# Tuning a nanobody against a bacterial DUF488 domain-containing protein

The nanobody covers a patch of its target, a bacterial DUF488 domain-containing protein, where strands lie beside a helix. The surface offers leucine, isoleucine, valine and aromatic side chains, along with several charged ones.

Target sequence: MFMLRTKCILLPPTNSDGVRISVMSRHTLSDGITPDARISPDWSYDLWLKDLAPPDNLVGSFYRGKINFSQYNDLYLAHLRKDLCVIIIKEIARYALHKRVTFLCIELIPTLCHRTPLLYECWRYEPTLHLQNF

Starting nanobody: QVQLVESGGGLVQAGGSLRLSCAASGLTSSKYTPGWFRQAPGKEREFVAAILGEFMTFYADSVKGRFTISRDNSKNTQYLQMNSLKPEDTAVYYCAASNRSFSISIDDFDYWGQGTQVTVSS

Structure prediction before any mutation:
């Protein structure tokens, strides 16, 4: 079964996750400095793809209340459409046609997380992908 | 203690091929991202190729279809096969590695070789 999905990084890994890719900007507590002990490179993810994470200034603007979620989403999509990100997204989308891939971020609810627009951006390049947005 | 050493550079005529090698020592984890960058005279260092988690490869648009990155974990060596070379490929080529992170941004690669010159004559 071919599948591209999203998941909260704090949920236990399962075999159906396939390649586990963190797309978080940082693996810290909310202070942006203290490492989050619940996240370990040994078992939480296989790869950390910072290029697909929201830029730090975008994250900061959202949490300081300077922009709403709709504006955050639009700016994040603009980030994902830069040449560097397009290269990565197309290759991940092609890979996901044959192997399971899971994008990970911290939110338990995917509709309030950048992993959702990332998931659908991959689908936009490969519309035959079978998606699950957890 | 991590050292990356490039080899295989040189002078080649346009249309020719070269294979760059990068021997790594001091890397203790298989979870690193091998990559290649290049810097032409008077230009910024730019991304060429990288391997994501040993299962997919990424290339700058300018080299896609002509260059192939690979790795041999038994020899702790990564390679860049460069075919159909053009004068604009003339640059110093740098082997790089990123520990447990994938990024094609130059700022996120932790380890760098000293570079090997590739010159493509017309």
């Amino acid at each position: 079964m071919f599948m591209l999905r999203t998941k909260c990084i704090l949920l236990p890994p399962t075999n159906s996750d396939g390649v586990r890719i963190s797309v978080m900007s940082r693996h810290t507590l909310s202070d942006g400095i203290t490492p989050d002990a619940r996240i370990s490179p040994d078992w939480s993810y296989d790869l950390w793809l910072k290029d697909l994470a929201p830029p730090d200034n975008l994250v900061g603007s959202f949490y300081r209340g300077k922009i709403n979620f709709s504006q955050y989403n639009d700016l994040y999509l603009a980030h994902l459409r830069k040449d560097l990100c397009v290269i990565i997204i197309k290759e991940i989308a092609r890979y996901a046609l044959h192997k399971r891939v899971t994008f990970l971020c911290i939110e338990l609810i995917p509709t309030l997380c950048h992993r959702t627009p990332l998931l659908y951006e991959c689908w936009r390049y490969e519309p035959t992908l079978h998606l699950q947005n957890f | 203690q991590v050292q990356l050493v490039e080899s295989g550079g040189g002078l080649v005529q346009a249309g020719g091929s070269l294979r760059l090698s990068c021997a790594a020592s001091g890397l203790t984890s298989s979870k690193y991202t091998p990559g290649w960058f290049r810097q032409a005279p008077g230009k910024e260092r730019e991304f060429v190729a990288a391997i994501l988690g040993e299962f997919m490869t990424f290339y700058a648009d300018s080299v896609k279809g002509r260059f192939t990155i690979s790795r041999d974990n038994s020899k702790n060596t990564q390679y860049l096969q460069m075919n159909s070379l053009k004068p604009e490929d003339t640059a110093v080529y740098y082997c790089a590695a990123s520990n447990r992170s994938f990024s094609i941004s130059i700022d996120d690669f932790d380890y760098w070789g000293q570079g090997t010159q590739v010159t493509v004559s017309s």

Numbering is sequential along each chain and follows no antibody scheme. The nanobody's CDR2 loop spans target strand residues Val19, Leu47 and Leu49 and the helix from Ile87 to Tyr95, while CDR3 runs along target Trp48 to Asp51. Every structure and outcome here is computed rather than measured. Each mutant is built from and compared with the parent sequence, the best design so far.

## Mutant 1

What does Phe58Ser/Arg100Ile/Ile104Leu do to the starting nanobody?

Prediction: It scores below the parent sequence, which is kept. In the parent, CDR2 Phe58 lies against target Ile87, Ile88 and Glu91. In CDR3, Arg100 forms a salt bridge with target Asp42, and Ile104 meets target Leu84 and Ile88. The mutant cannot be placed reliably, so lost packing and charge pairing are only possible causes.

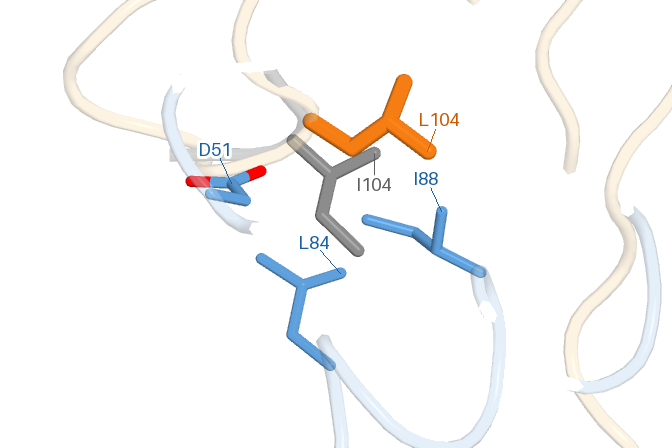
Ile104Leu beside target Asp51, Leu84 and Ile88, with the old side chain gray, the new one orange and target residues blue. The close-ups each come from a single predicted structure, whose polar contacts are dashed; the description keeps to bonds found in a majority of the models.

## Mutant 2

How does Met56Leu/Ser103Thr fare?

Prediction: The pair is predicted to weaken binding and is dropped. CDR2 Met56 rests against target Glu91, Ile92 and Tyr95, and CDR3 Ser103 hydrogen-bonds to target Asp51. Both replacements add branching that may fit poorly, but there is no dependable structure to confirm this.

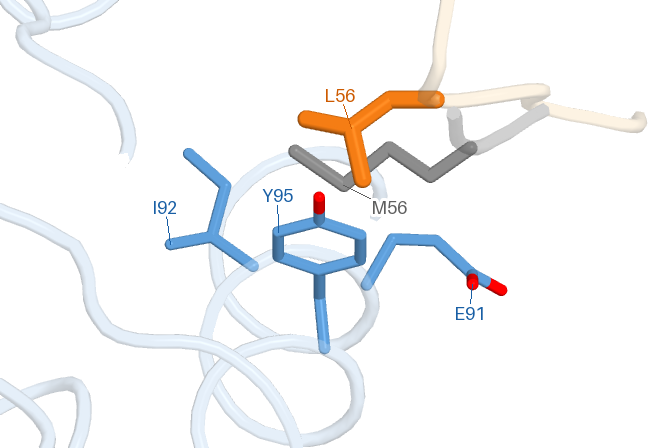
Met56Leu with target Glu91, Ile92 and Tyr95.

## Mutant 3

What happens with Ile104Leu alone?

Prediction: It scores above the parent sequence and replaces it. Leu104 keeps the backbone hydrogen bond to target Asp51 and the packing against target Leu84 and Ile88, so its shape may simply suit this nonpolar spot better. Elsewhere, Phe55 gains target Asp46 and loses target Tyr95, and Phe58 loses target Ile87. Mutant 1's decline therefore probably involves its other changes.

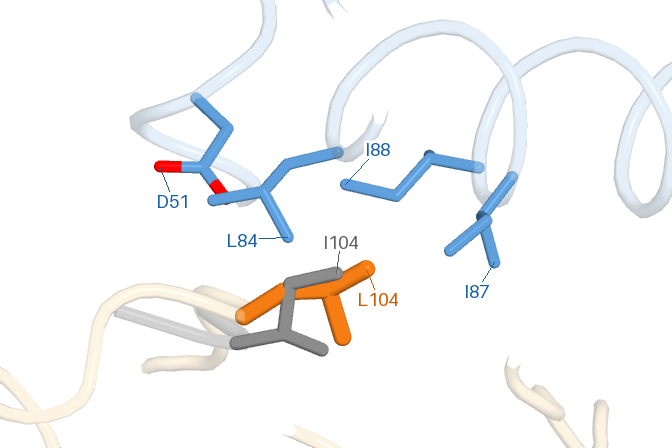
Ile104Leu among target Asp51, Leu84, Ile87 and Ile88.

## Mutant 4

Does Leu52Asp/Phe58Met in CDR2 help or hurt?

Prediction: It scores far below the parent sequence and is discarded. Leu52 contacts target Leu47, and Phe58 contacts target Ile88 and Glu91. The mutant's placement is uncertain, but burying a charged aspartate against a nonpolar strand is a plausible cost.

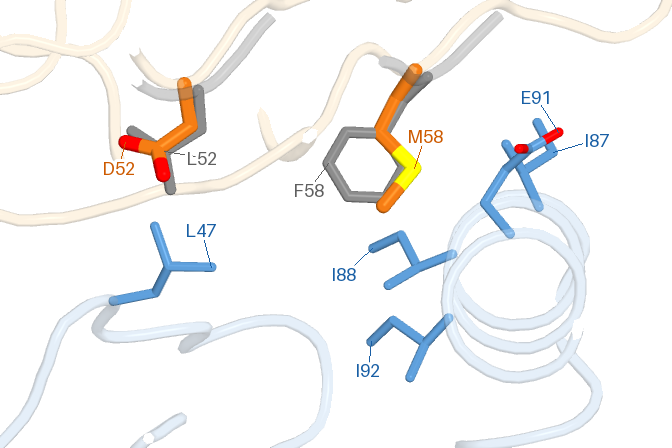
Leu52Asp and Phe58Met with target Leu47, Ile87, Ile88, Glu91 and Ile92.

## Mutant 5

What follows when Phe55Gly/Phe58Val removes two rings from CDR2?

Prediction: This is predicted to strengthen binding, and both changes carry forward. Gly55 gives up the phenylalanine's contacts with target Val19, Asp46 and Leu47. Val58 keeps target Glu91 and trades target Ile88 for Ile87. In CDR3, Phe102 gains target Ile88 and Asp108 packs against target Lys50, while framework Lys64 loses its salt bridge with target Glu91. A slimmer CDR2 may let the nanobody settle better.

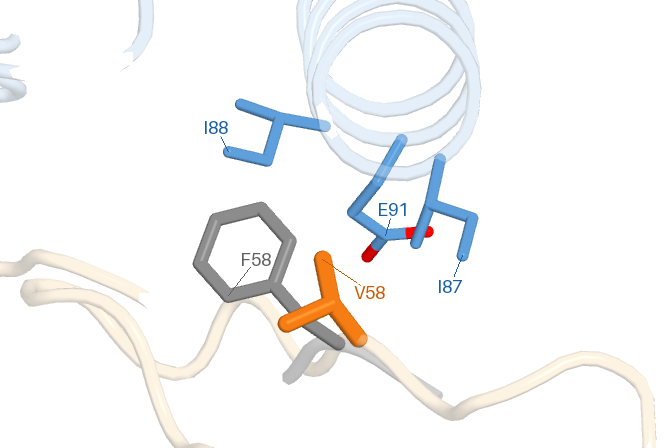
Phe58Val next to target Ile87, Ile88 and Glu91.

## Mutant 6

How does Glu54Phe/Thr57Ala/Phe102Leu compare?

Prediction: It scores far below the parent sequence, which stays. CDR2 Glu54 only grazes target Tyr95, whereas Phe54 covers target Val19, Ile21, Leu47 and Tyr95. However, Ala57 lacks Thr57's backbone hydrogen bond to target Glu91, and Leu102, though touching target Leu47 and Leu49, lacks Phe102's backbone bonds to target Trp48 and Lys50. The added packing may pull the loops out of register.

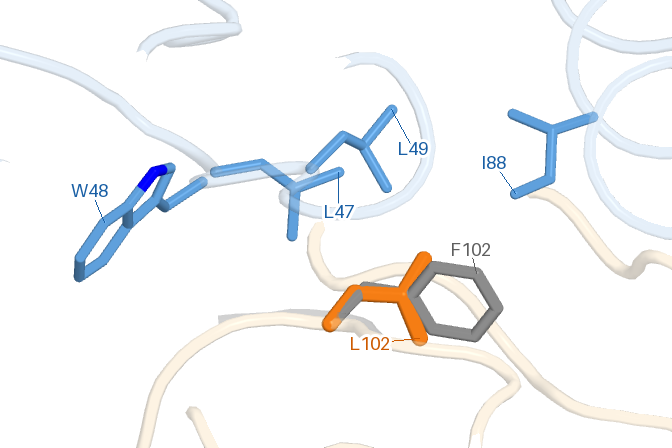
Phe102Leu with target Leu47, Trp48, Leu49 and Ile88.

## Mutant 7

What is the effect of Leu52Met/Glu54Gly in CDR2?

Prediction: Binding is predicted to weaken, so neither change is kept. Position 52 moves from target Leu49 to Ile88, and Gly54 gains a backbone hydrogen bond to target Tyr95. Asp108 stops packing against target Lys50, suggesting a disturbance that reaches CDR3.

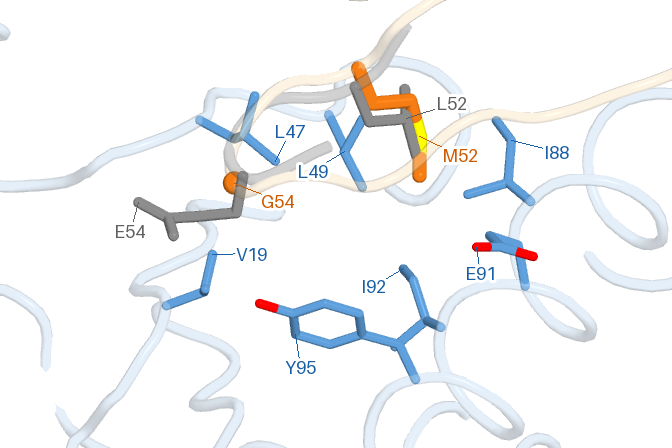
Leu52Met and Glu54Gly amid target residues including Leu49, Ile88 and Tyr95.

## Mutant 8

Where does Glu54Asn rank on its own?

Prediction: It scores far below the parent sequence and is set aside. Asn54 settles onto target Val19 and Leu47, while Phe102 loses target Ile88 and its backbone bond to target Lys50. New framework salt bridges, Asp61 to target Lys90 and Lys64 to target Glu91, do not compensate. Glutamate may help by favoring solvent and keeping this position off the nonpolar strands.

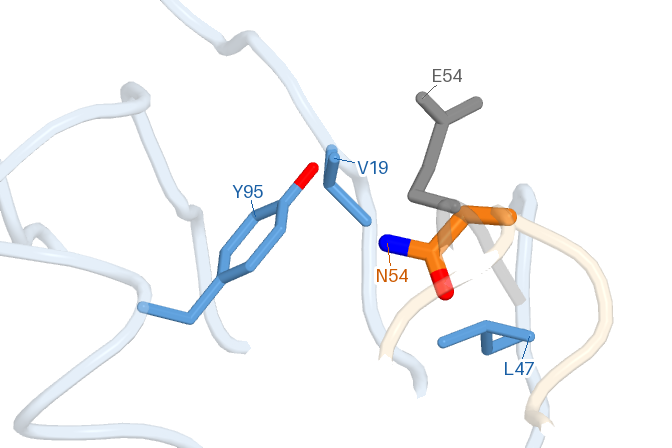
Glu54Asn near target Val19, Leu47 and Tyr95.

## Mutant 9

What comes of Leu52His/Ser101Gly/Phe102Ile?

Prediction: It is predicted to weaken binding greatly, and the parent sequence stands. Leu52 and Phe102 both contact target Leu49, and Ser101 lies against target Trp48. No trustworthy complex emerges. A polar histidine, a looser CDR3 backbone or isoleucine's branching could each contribute.

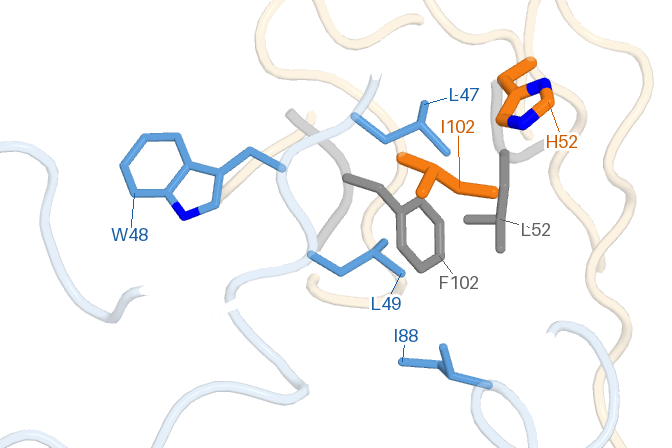
Leu52His and Phe102Ile with target Leu47, Trp48, Leu49 and Ile88.

## Mutant 10

Does Leu104Val in CDR3 make a difference?

Prediction: It scores about level with the parent sequence, so leucine stays. Valine preserves the backbone bond to target Asp51 and the contact with target Leu84. Framework Phe47 and Asp61 gain contacts with target Leu84 and Ile87, respectively, perhaps offsetting the shorter side chain.

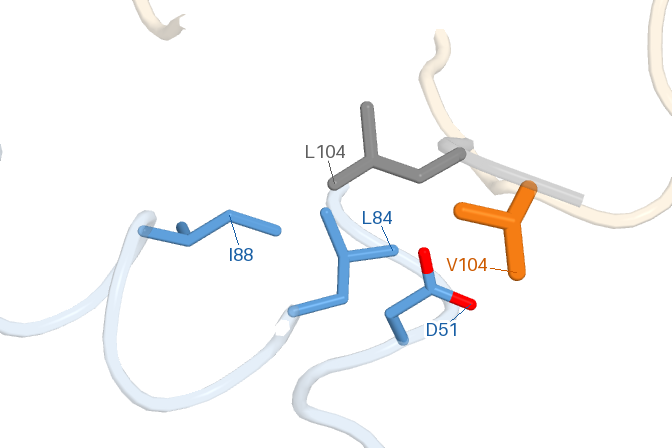
Leu104Val beside target Asp51, Leu84 and Ile88.

## Mutant 11

How does CDR2 respond to Glu54Leu/Val58Phe?

Prediction: The mutant scores far below the parent sequence and is dropped. Leu54 reaches target Val19 and Phe58 adds target Ile88, but Phe102 loses that same isoleucine and Asp108 loses its salt bridge with target Lys50. CDR2 seems to gain contact at CDR3's expense.

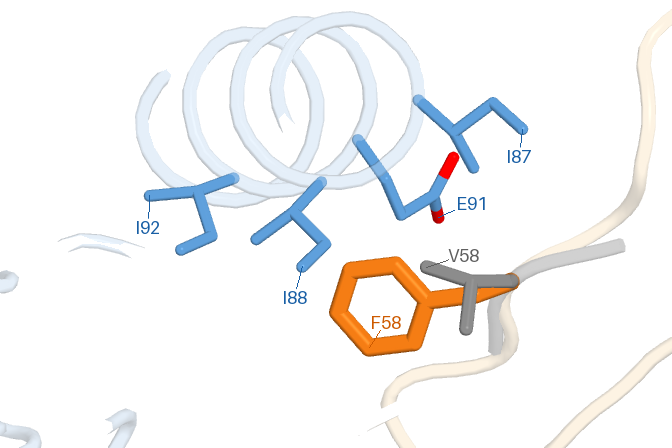
Val58Phe against target Ile87, Ile88, Glu91 and Ile92.

## Mutant 12

What does Ser101Ala do in CDR3?

Prediction: Predicted binding is essentially unchanged, and serine is retained. Either residue rests against target Trp48, so the hydroxyl appears dispensable.

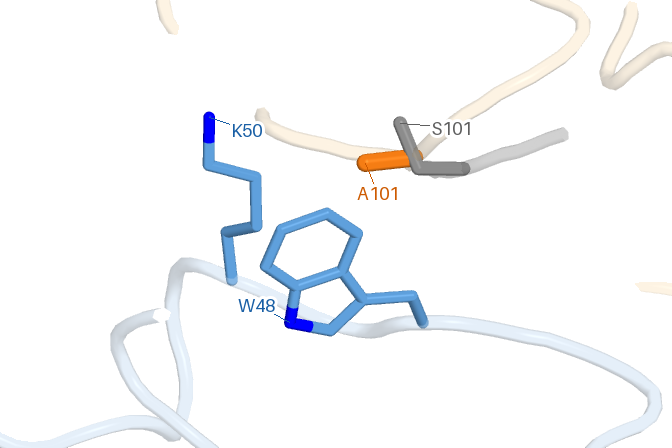
Ser101Ala with target Trp48 and Lys50.

## Mutant 13

How does Gly53Ala/Arg100Lys/Phe102Leu fare?

Prediction: It scores above the parent sequence and takes its place. In CDR2, Ala53 contacts target Val19, where glycine has no stable partner. Lys100 gives up arginine's contact with target Pro41 and only brushes target Tyr45 and Trp48. Leu102 keeps target Leu49, exchanges target Ile88 for Leu47 and, unlike in mutant 6, retains the backbone bonds to target Trp48 and Lys50. Framework Phe47 also reaches target Leu84. New packing with intact backbone pairing may explain the gain, though no single change can be credited.

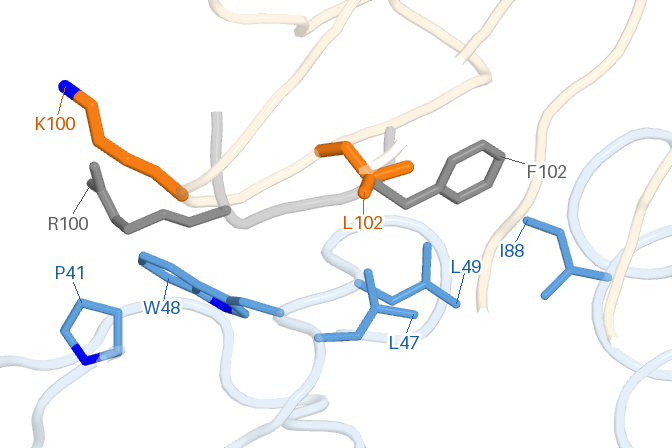
Arg100Lys and Phe102Leu with target Pro41, Leu47, Trp48, Leu49 and Ile88.

## Mutant 14

What results from the larger side chains of Thr33Leu/Gly55Tyr/Ser101Phe?

Prediction: They are predicted to weaken binding sharply and are not kept. CDR1 position 33 loses its faint contact with target Leu47, Tyr55 lacks Gly55's backbone hydrogen bond to target Arg94, and Phe101 merely skims target Trp48. Ala53 also leaves target Val19, so the bulk may hold the loops away.

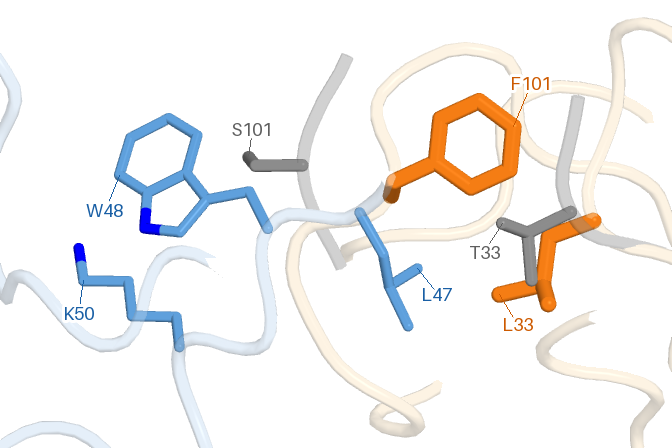
Thr33Leu and Ser101Phe near target Leu47, Trp48 and Lys50.

## Mutant 15

Where does Leu52Ser/Glu54Lys rank?

Prediction: It scores far below the parent sequence, which remains. Leu52 now only grazes target Leu47, Leu49 and Ile88, as Glu54 does target Tyr95, and the mutant has no reliable placement. These light contacts do not explain the drop, though reversing the charge at position 54 may matter.

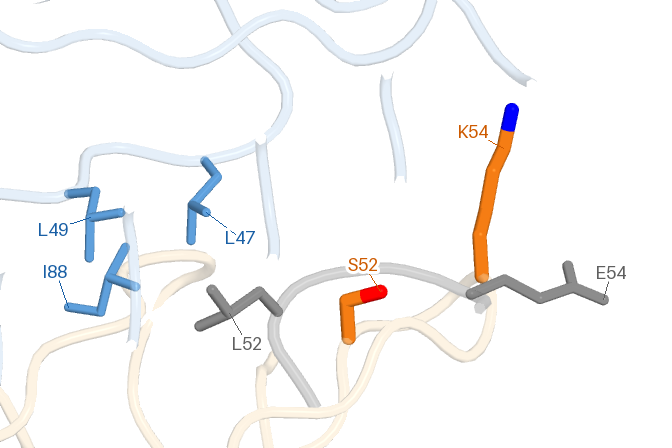
Leu52Ser and Glu54Lys, laid onto the parent's pose, with target Leu47, Leu49 and Ile88.

## Mutant 16

What happens when Gly55Phe restores the starting residue?

Prediction: Binding is predicted to weaken greatly, so glycine stays. The ring contacts target Val19 and Tyr95, but position 55's backbone bond to target Arg94 disappears, as do Thr57's bond to target Glu91 and Ala53's contact with target Val19. Glycine probably lets the CDR2 backbone approach the helix closely.

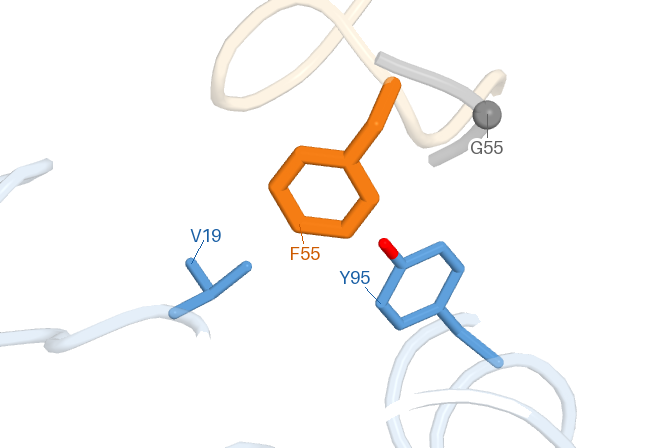
Gly55Phe with target Val19 and Tyr95.

## Mutant 17

Does Glu54Thr help or hurt?

Prediction: It scores far below the parent sequence and is rejected. Thr54 takes over target Val19 from Ala53, and the backbone bonds from Gly55 to target Arg94 and Thr57 to target Glu91 are lost. As with asparagine, a neutral residue here seems to draw CDR2 out of position.

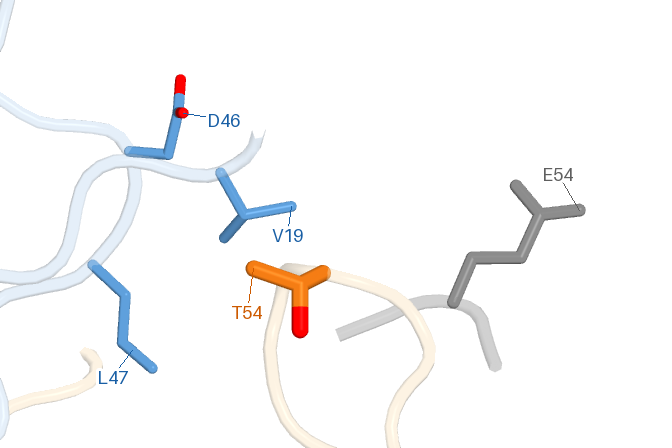
Glu54Thr with target Val19, Asp46 and Leu47, the parent laid onto the mutant's pose.

## Mutant 18

What is the effect of Met56His/Val58Gln/Leu102Ile?

Prediction: It is predicted to weaken binding severely, leaving the parent sequence in place. Met56 contacts target Ile92 and Tyr95, Val58 contacts target Ile87 and Glu91, and Leu102 pairs with the target strand. The mutant's structure is uncertain, but polar side chains may suit the helix poorly, and branching near the backbone may hinder position 102.

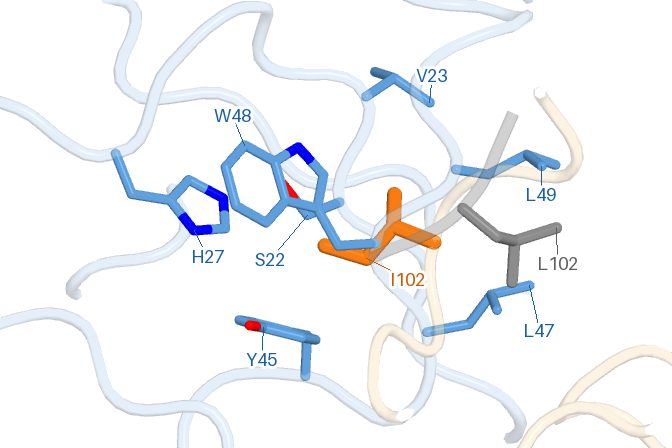
Leu102Ile, laid onto the parent's pose, with target residues including Leu47, Trp48 and Leu49.

## What the predictions favor

The best design is mutant 13, which scores far above the start and carries Gly53Ala/Phe55Gly/Phe58Val/Arg100Lys/Phe102Leu/Ile104Leu.

Final nanobody: QVQLVESGGGLVQAGGSLRLSCAASGLTSSKYTPGWFRQAPGKEREFVAAILAEGMTVYADSVKGRFTISRDNSKNTQYLQMNSLKPEDTAVYYCAASNKSLSLSIDDFDYWGQGTQVTVSS

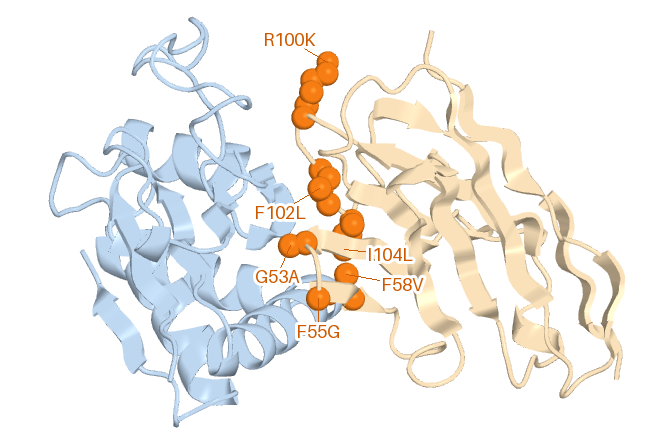
The final complex, with the target pale blue, the nanobody pale orange and side chains that differ from the start as orange spheres.

In CDR3, the predictions favor backbone pairing between position 102 and target Trp48 and Lys50, with leucine or phenylalanine covering target Leu49. Leucine or valine at 104 suits target Leu84, and a small residue at 101 suits target Trp48. Ser103, Ser105 and the backbone of 104 hydrogen-bond to target Asp51, while Asp108 pairs with target Lys50.

In CDR2, they favor a compact loop, with Gly55 and Thr57 bonding through their backbones to target Arg94 and Glu91. The best design also sets nonpolar Met56 and Val58 against the helix and small Ala53 against target Val19. Glu54 is favored despite its scant contact, since every mutant replacing it scores lower.

The predictions argue against aromatic bulk at 55 and, less certainly because the changes come in groups, polar residues at 52, 56 and 58 or isoleucine at 102. They also disfavor extra packing or salt bridges gained at the cost of either loop's backbone hydrogen bonds.